The target is phosphoribosyl-AMP cyclohydrolase from Actinomycetes, an enzyme of histidine biosynthesis. The site on it spans a short helix, several strands and the neighboring loops, and the binder is a helical miniprotein of 76 residues.

Target sequence: MPAPDAPLNGAPAPGPARPSRLDPAIAARLRRTPDGLVAAVVRAHDSGEVLMVAWMDDEALHRTLTTGRATYWSRSRGEYWVKGATSGNHQYVRSVALDCDGDALLVSVEQVGAACHTGQRTCFFTDLPVSSPEVTP

Starting binder sequence: LQEEFDRLEAYNLRLWQQVRANPAKFKARPGLKARIHRLQVQIYDVFEKLWAGQVTEENLAEARRLLDQLAAAIAQ

Predicted starting complex, target first:
């Protein structure tokens, strides 16, 4: 007889299974964090500028691929979300690429307005000091 | 009801693929593009109910109605 599993830490489980309808061929290629997430680097499809970074589980990726609206998992809220539900600054997906290691997604979007809740076009507006001379790209 | 939900997800995917396949058509027609985007937001909102387990005849009928309107807009 198998032994019973040891009790897990007391965080509430997510609700009953959220079915992931993600294509199994895609799911097999993902290398997820221990929490079941893959990083999503989101860029403007036309300029290539990086707008934000967020997280997707399998179901978020499924919804993104099937609806054309980039869908993310909020680690802090434990729920799915889309950019622009309140602000109107929607993201319409043009393409999604998986990196060679399978642990990151590149999501190219048509971004309406600002991607950042601060009103900035991108979330990358705080520069950190770098002490070395830079070589121009 | 689950079979109908599956069919509606496949339908949504096919329609979105059509929009992505011809971006020049919709760029040239900003009123149509705006209507398609509004429909996609409304369709997503109904699908959120379906993904949350509210797979009812009412929600499935509303999703189908909106998807049919999207299909008609794409065909213009």
């Amino acid at each position: 007889m198998p032994a019973p599993d040891a009790p897990l830490n007391g965080a509430p489980a997510p609700g009953p299974a959220r079915p992931s309808r993600l294509d199994p061929a895609i799911a097999a290629r993902l290398r997820r964090t221990p929490d079941g997430l893959v990083a999503a680097v989101v860029r403007a499809h036309d300029s290539g500028e990086v707008l934000m970074v967020a997280w997707m589980d399998d179901e978020a990726l499924h919804r993104t691929l099937t609806t054309g609206r980039a869908t993310y998992w909020s680690r802090s809220r434990g729920e799915y979300w889309v950019k622009g539900a309140t602000s109107g600054n929607h993201q319409y997906v043009r393409s999604v690429a998986l990196d060679c290691d399978g642990d990151a997604l590149l999501v190219s979007v048509e971004q309406v307005g600002a991607a950042c809740h601060t009103g900035q076009r991108t979330c990358f507006f705080t520069d950190l000091p770098v002490s070395s001379p830079e070589v121009t790209p | 009801l689950q079979e109908e939900f599956d069919r509606l997800e496949a339908y949504n995917l096919r329609l979105w693929q059509q929009v992505r396949a011809n971006p020049a058509k919709f760029k040239a027609r900003p009123g149509l593009k705006a209507r398609i985007h509004r429909l996609q937001v409304q369709i997503y909102d109904v699908f959120e109910k379906l993904w949350a387990g509210q797979v009812t005849e009412e929600n499935l009928a509303e999703a189908r109605r909106l998807l049919d309107q999207l299909a008609a807009a794409i065909a213009q």

Nothing here has been assayed: every structure and every effect on binding is a model's prediction.

The target's helix presents Glu59, His62, Arg63 and the stretch from Thr64 to Thr67. Its strands contribute Thr71, Val82, Tyr92, Val93, Arg94 and Glu110, and its loops add Arg21, Gly68, Arg69 and His90. The site is thus rich in arginine and threonine, residues that offer both polar groups and some nonpolar surface. The binder faces it with helices 1 and 3. Each step below makes a mutation in the incumbent, the best design so far, and compares the variant with it.

In silico, V41L should raise affinity for the target. Val41, on binder helix 3, rests against the target's His90. Leucine keeps that contact and also reaches the target's Arg69. It is one carbon longer than valine, so the gain plausibly comes from covering a little more surface between these loop residues in the current pose. The Leu41 variant becomes the incumbent.

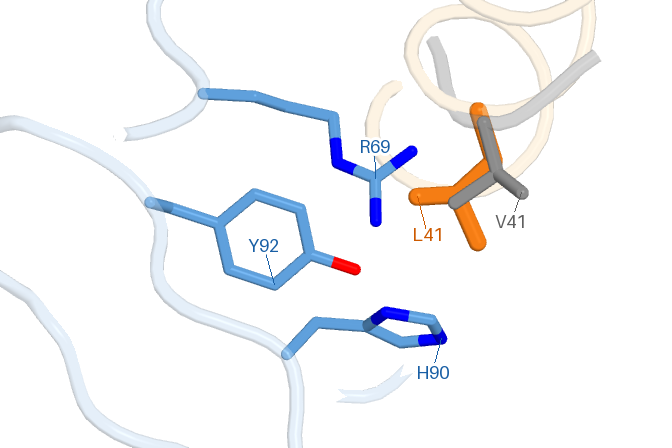
V41L is shown with the old side chain in gray, the new one in orange, and target residues Arg69, His90 and Tyr92 in blue. Each close-up shows one of several predicted models, with close polar atoms joined by dashes; the text goes by what most predictions agree on, which may be fewer bonds.

Once F5E is made, the predicted interaction with the target is undermined. Phe5, on binder helix 1, lies against the target's Arg21, and glutamate replaces that contact with salt bridges to target Arg18 and Arg21. Farther along the helix, however, binder Glu9, Leu13 and Trp16 lose their packing against target His62, Thr66 and Thr67, respectively. The new charge pairs seem to come at the cost of how well the helix sits, and exposed salt bridges often contribute little because water competes for both partners. Phe5 stays.

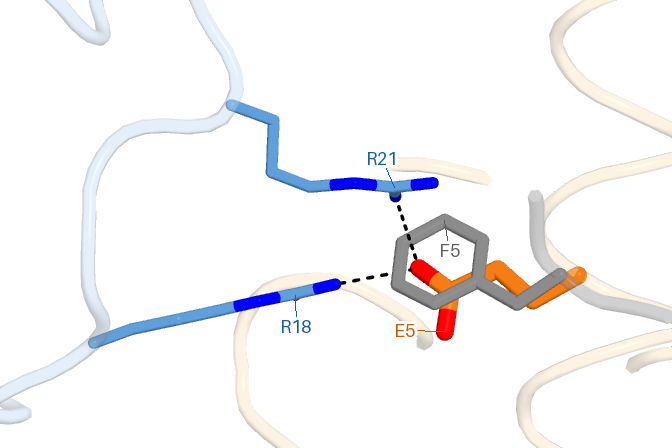
F5E is shown beside the target's Arg18 and Arg21.

In the E9S variant, the modelled interaction with the target is greatly weakened. Glu9, on binder helix 1, fits against the target's Arg21 and His62, forming a salt bridge with the arginine and a hydrogen bond with the histidine. The serine variant cannot be placed reliably on the target, so there are no new contacts to read. Being short and neutral, serine probably cannot link these partners as glutamate does. The incumbent keeps Glu9.

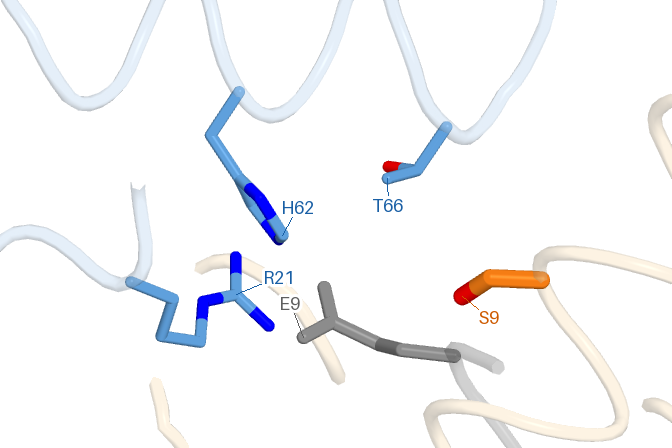
E9S is shown with target residues Arg21, His62 and Thr66.

Consider W51D. Relative to the incumbent, the predicted affinity of this binder is sharply lowered. Trp51, on binder helix 3, lays its broad ring against the target's Arg63 and Thr67, whereas the aspartate variant has no dependable bound arrangement. An acid near an arginine may look attractive, but aspartate offers little nonpolar surface and is costly to remove from water. The position likely depends on the coverage that tryptophan provides, and Trp51 is retained.

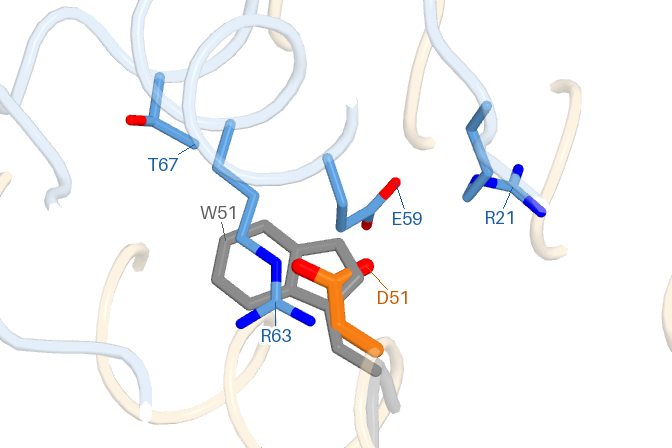
W51D is overlaid on the earlier design's pose, with target residues Arg21, Glu59, Arg63 and Thr67.

When W16N is assessed, the binder is predicted to outperform the incumbent by a wide margin. Trp16, on binder helix 1, touches the target's Thr67. Asparagine preserves that contact and adds a hydrogen bond to the backbone of target Thr66. A turn away, binder Arg20 gains a hydrogen bond to the backbone of target Leu65 and settles against target Val93. In exchange, binder Gln40 loses its hydrogen bonds to the target backbone at Thr67 and Gly68, along with its contact with Arg69.

A reasonable inference is that a small amide suits this exposed stretch of backbone better than a bulky ring, letting helix 1 seat well enough to outweigh the losses at Gln40. The new incumbent carries V41L+W16N.

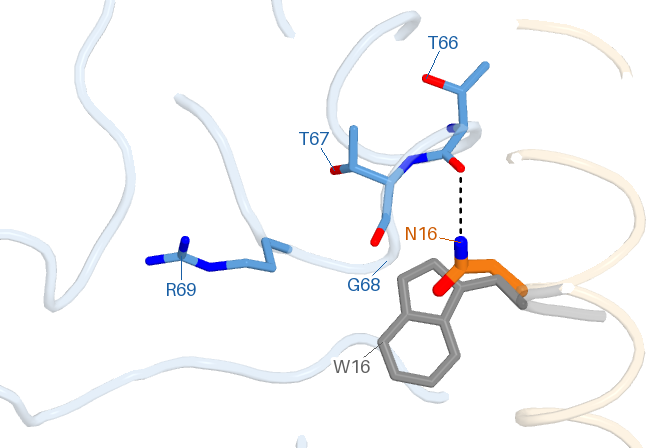
W16N is shown next to the target's Thr66, Thr67, Gly68 and Arg69.

In silico, R20S should leave affinity for the target about where it is. Arg20, on binder helix 1, hydrogen-bonds to the target backbone at Leu65 and lies along Val93 and Arg94. Serine bonds to the backbone of Val93 instead and still touches Arg94, while a hydrogen bond appears between the backbones of binder Leu13 and target Thr66. The new interactions appear to compensate for the old. With no clear advantage in this step, the incumbent keeps Arg20.

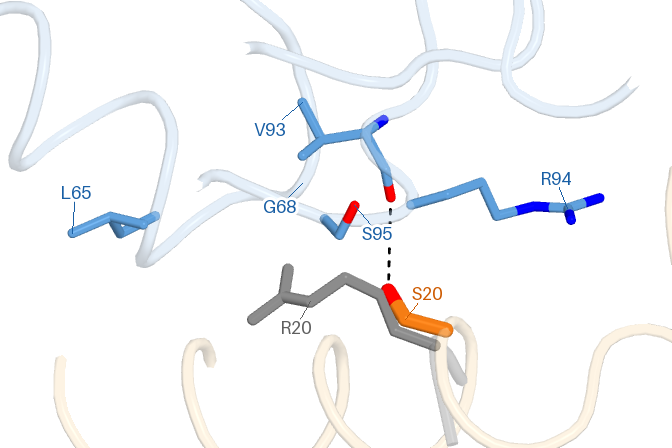
R20S is shown among target residues Leu65, Gly68, Val93, Arg94 and Ser95.

Once Y44Q is made, the computed interaction with the target is severely undermined. Tyr44, on binder helix 3, nestles among the target's Thr67, Arg69 and Val82 and forms a hydrogen bond with Thr71. Glutamine still touches Thr67 and Val82 and makes its own hydrogen bond to Thr67, but it engages neither Arg69 nor Thr71. A flexible amide apparently cannot replace a rigid ring that fills the space and holds a hydroxyl at its far end. Tyr44 stays.

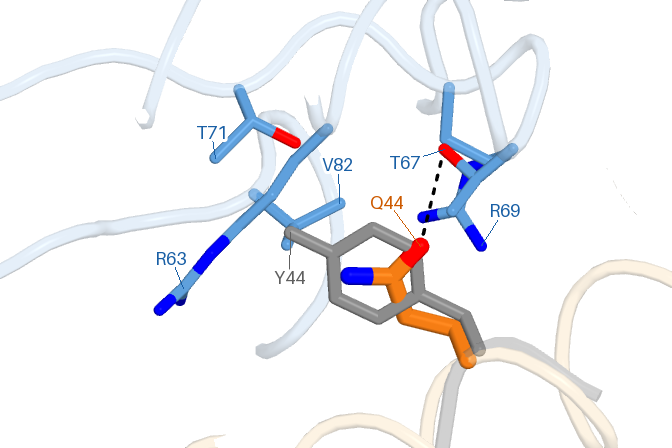
Y44Q is shown with the target's Arg63, Thr67, Arg69, Thr71 and Val82.

In the Y44E variant, the interaction is expected to be much weaker. The mutation removes the binder's ring from its place against target Thr67, Arg69 and Val82, and the model no longer arrives at a trustworthy complex. Although target arginines are close by, a carboxylate is probably a poor match for a partly nonpolar spot beside valine. The incumbent is unchanged.

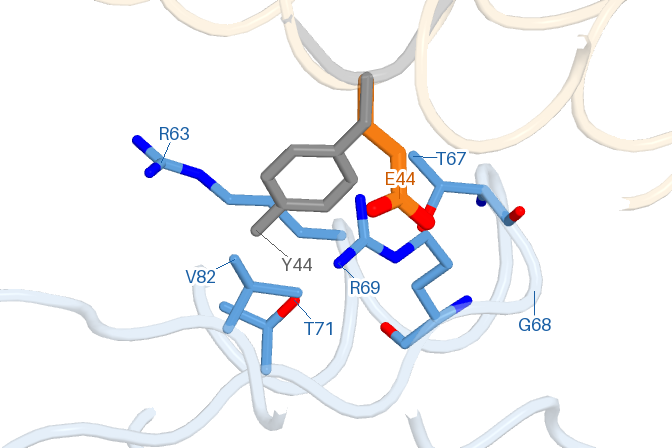
Y44E is superimposed on the earlier design's pose, near target residues including Thr67, Arg69, Thr71 and Val82.

Consider L41V, which restores the starting residue on binder helix 3. Relative to the incumbent, predicted affinity is raised. Leucine touches the target's Arg69 and His90, and valine now does so too, so the contacts do not explain the gain. The binder has acquired Asn16 since these residues were last compared, and a subtly different fit may make leucine's extra reach unnecessary. A preference seen in one background can reverse in another. Val41 is carried forward together with Asn16.

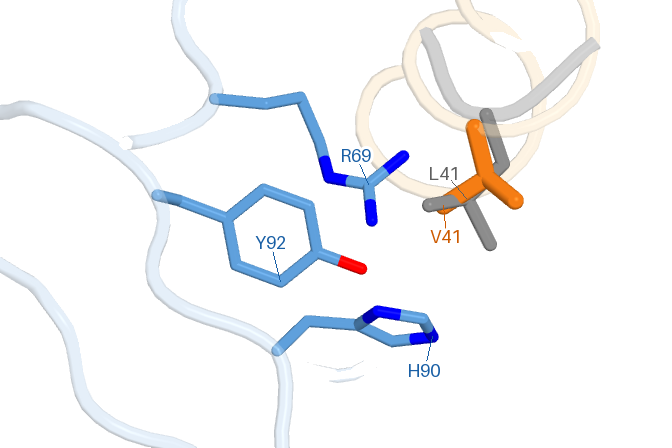
L41V is shown beside target residues Arg69, His90 and Tyr92.

With Y44W assessed, the binder is predicted to fall far short of the incumbent. Tryptophan keeps binder position 44 aromatic, yet the variant's placement on the target is uncertain. Its larger ring system may not fit among target Thr67, Arg69 and Val82, and it lacks a hydroxyl to offer Thr71. Aromatic character alone does not seem to be enough, and Tyr44 remains.

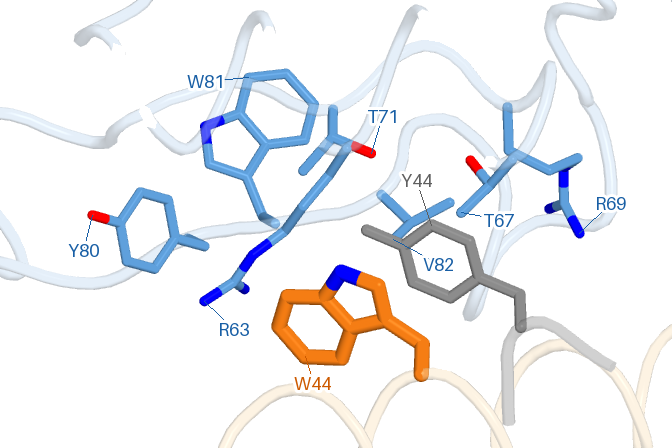
Y44W is shown with nearby target residues, including Thr67, Arg69, Thr71, Tyr80, Trp81 and Val82.

In silico, H37V should lower affinity for the target substantially. His37, on binder helix 3, leans against the target's Tyr92. Valine touches the same residue, while elsewhere binder Arg20 loses contact with target Val93. A flat imidazole may meet the tyrosine ring better than a short, branched side chain can, and valine is also less comfortable in a helix. A contact can therefore persist without necessarily keeping its value. His37 is kept.

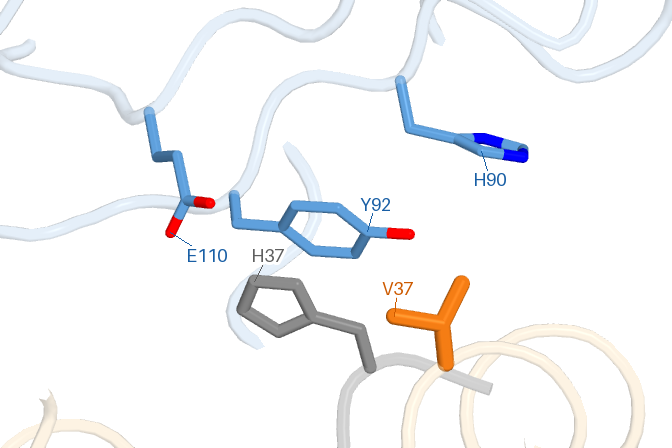
H37V is shown with the target's His90, Tyr92 and Glu110.

Once Y44E is made again, now with Val41 in the binder, the predicted interaction is heavily undermined. As before, no credible bound structure emerges when tyrosine's packing and its hydrogen bond to target Thr71 are taken away. Glutamate fares poorly with either leucine or valine at binder position 41, which suggests that the mismatch lies at position 44 itself. The incumbent stands.

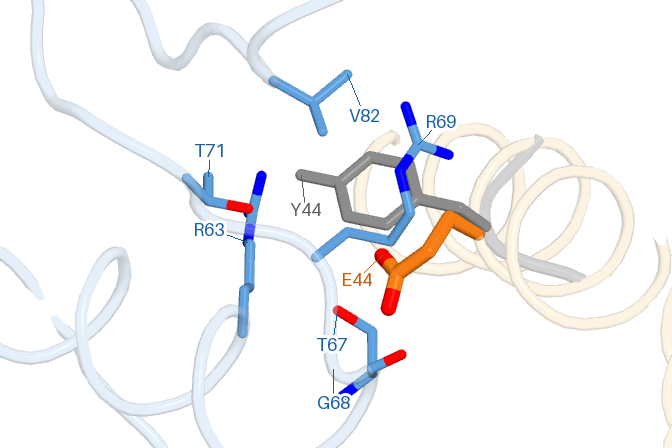
Y44E is laid over the earlier design's pose, with target residues Arg63, Thr67, Gly68, Arg69, Thr71 and Val82.

In the L13V variant, the computed interaction with the target is far weaker. Leu13, on binder helix 1, sits against the target's Thr66, as does the valine that replaces it. The losses are in its neighbors: binder Glu9 no longer packs against target His62, binder Asn16 loses its hydrogen bond to the Thr66 backbone, and binder Arg20 parts from target Val93. Valine is shorter and branches close to the backbone, so it may disturb the seating of this whole face of the helix. Leu13 stays.

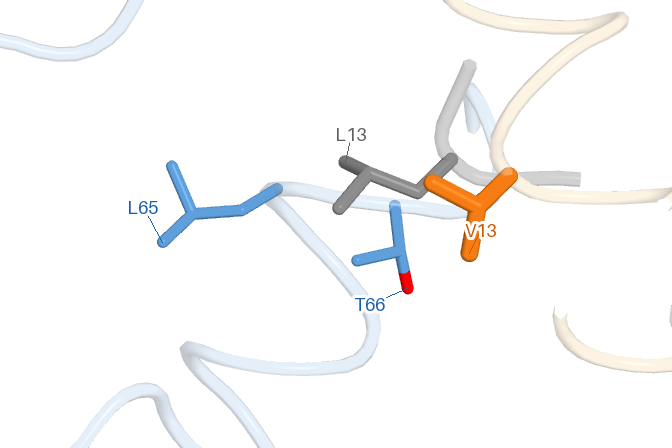
L13V is shown next to target residues Leu65 and Thr66.

Consider E9Y. Relative to the incumbent, the expected affinity of this binder is greatly lowered. Where binder Glu9 joins the target's Arg21 and His62, tyrosine leaves the model without a convincing way to dock the binder. It has ample length and can form hydrogen bonds, but it cannot supply the salt bridge. Since small serine and large tyrosine both do badly, glutamate's charge and shape probably matter together. Glu9 is retained.

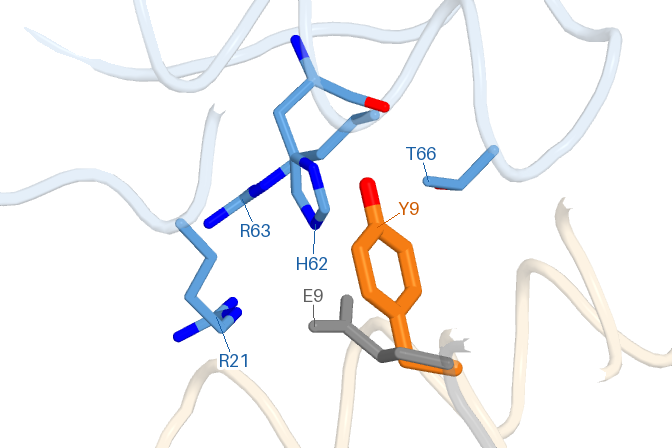
E9Y is overlaid on the earlier design's pose, with the target's Arg21, His62, Arg63 and Thr66.

When L13W is assessed, the binder is predicted to underperform the incumbent by a large margin. Like leucine, tryptophan at binder position 13 contacts the target's Thr66, and the two residues also gain a hydrogen bond between their backbones. Binder Arg20 loses its packing against target Val93, but R20S gave that up at no evident cost, so the contacts hardly account for so large a drop. The bulky ring may simply be difficult to accommodate. The incumbent keeps Leu13.

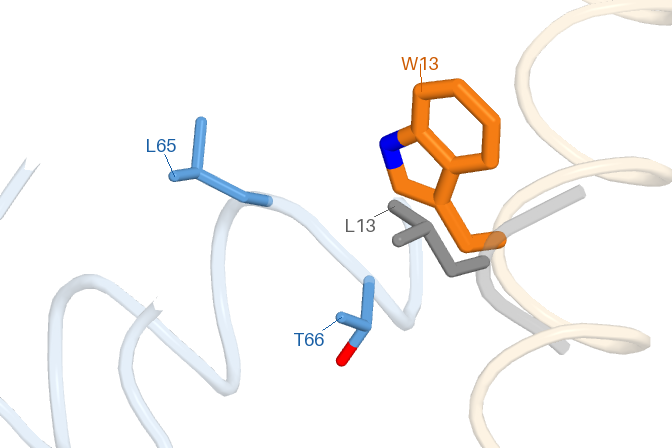
L13W is shown with the target's Leu65 and Thr66.

In silico, L13H should lower affinity for the target. Histidine maintains the contact with target Thr66, but binder Glu9 loses its packing against target His62, and binder Asn16 its hydrogen bond to the Thr66 backbone. Histidine is nearer to leucine in size than tryptophan is and lacks valine's early branch, which may be why its penalty is milder. Even so, a flat, polar ring seems to support the helix less well than leucine does. The mutation is not adopted.

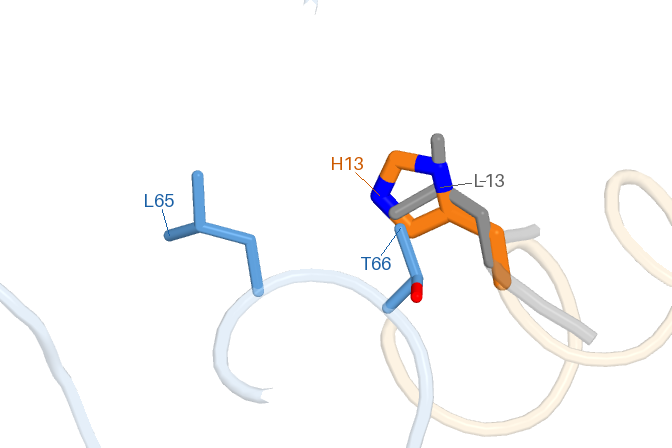
L13H is shown beside target residues Leu65 and Thr66.

The best design overall is the incumbent established by L41V. Because position 41 has returned to valine, it differs from the start only by W16N. It is predicted to bind far better than the starting design, and its interface is modelled with confidence.

Final binder sequence: LQEEFDRLEAYNLRLNQQVRANPAKFKARPGLKARIHRLQVQIYDVFEKLWAGQVTEENLAEARRLLDQLAAAIAQ

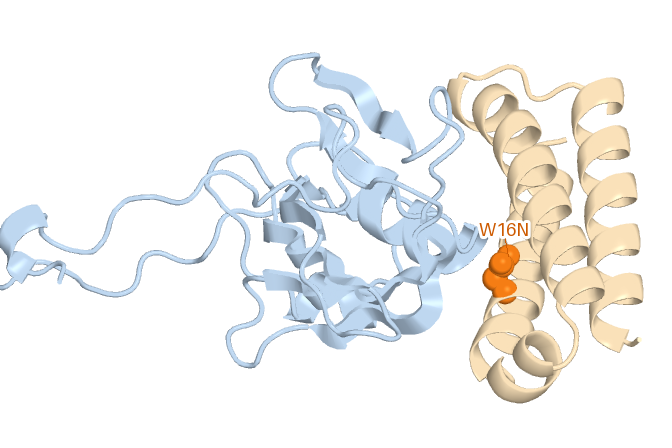
The whole final complex is shown with the target in pale blue, the binder in pale orange, and the side chain changed by W16N as orange spheres.

On binder helix 1, the predictions favor glutamate at position 9 to engage target Arg21 and His62, leucine at 13 against target Thr66, and a small amide, asparagine, at 16 to hydrogen-bond with the Thr66 backbone. Phenylalanine is preferred to glutamate at position 5, beside target Arg21. Position 20 is more tolerant, since arginine and serine each find a partner in the target's backbone.

On helix 3, they favor histidine at 37 against target Tyr92, tyrosine at 44 to fill the space by target Thr67, Arg69 and Val82 while reaching Thr71, and tryptophan at 51 over target Arg63 and Thr67. Position 41 takes an aliphatic side chain, with valine preferred once Asn16 is present. Binder Lys33 pairs with target Glu110, though no step tests its importance.

The predictions argue against trading the aromatic residues at 5, 44 and 51 for acids merely because the target is rich in arginine. They also disfavor removing the charge at 9, placing valine at 13 or 37, and putting tryptophan at 13, 16 or 44. What they favor at this site is a close fit in size and shape, with polar groups positioned to meet their partners without unsettling neighboring contacts.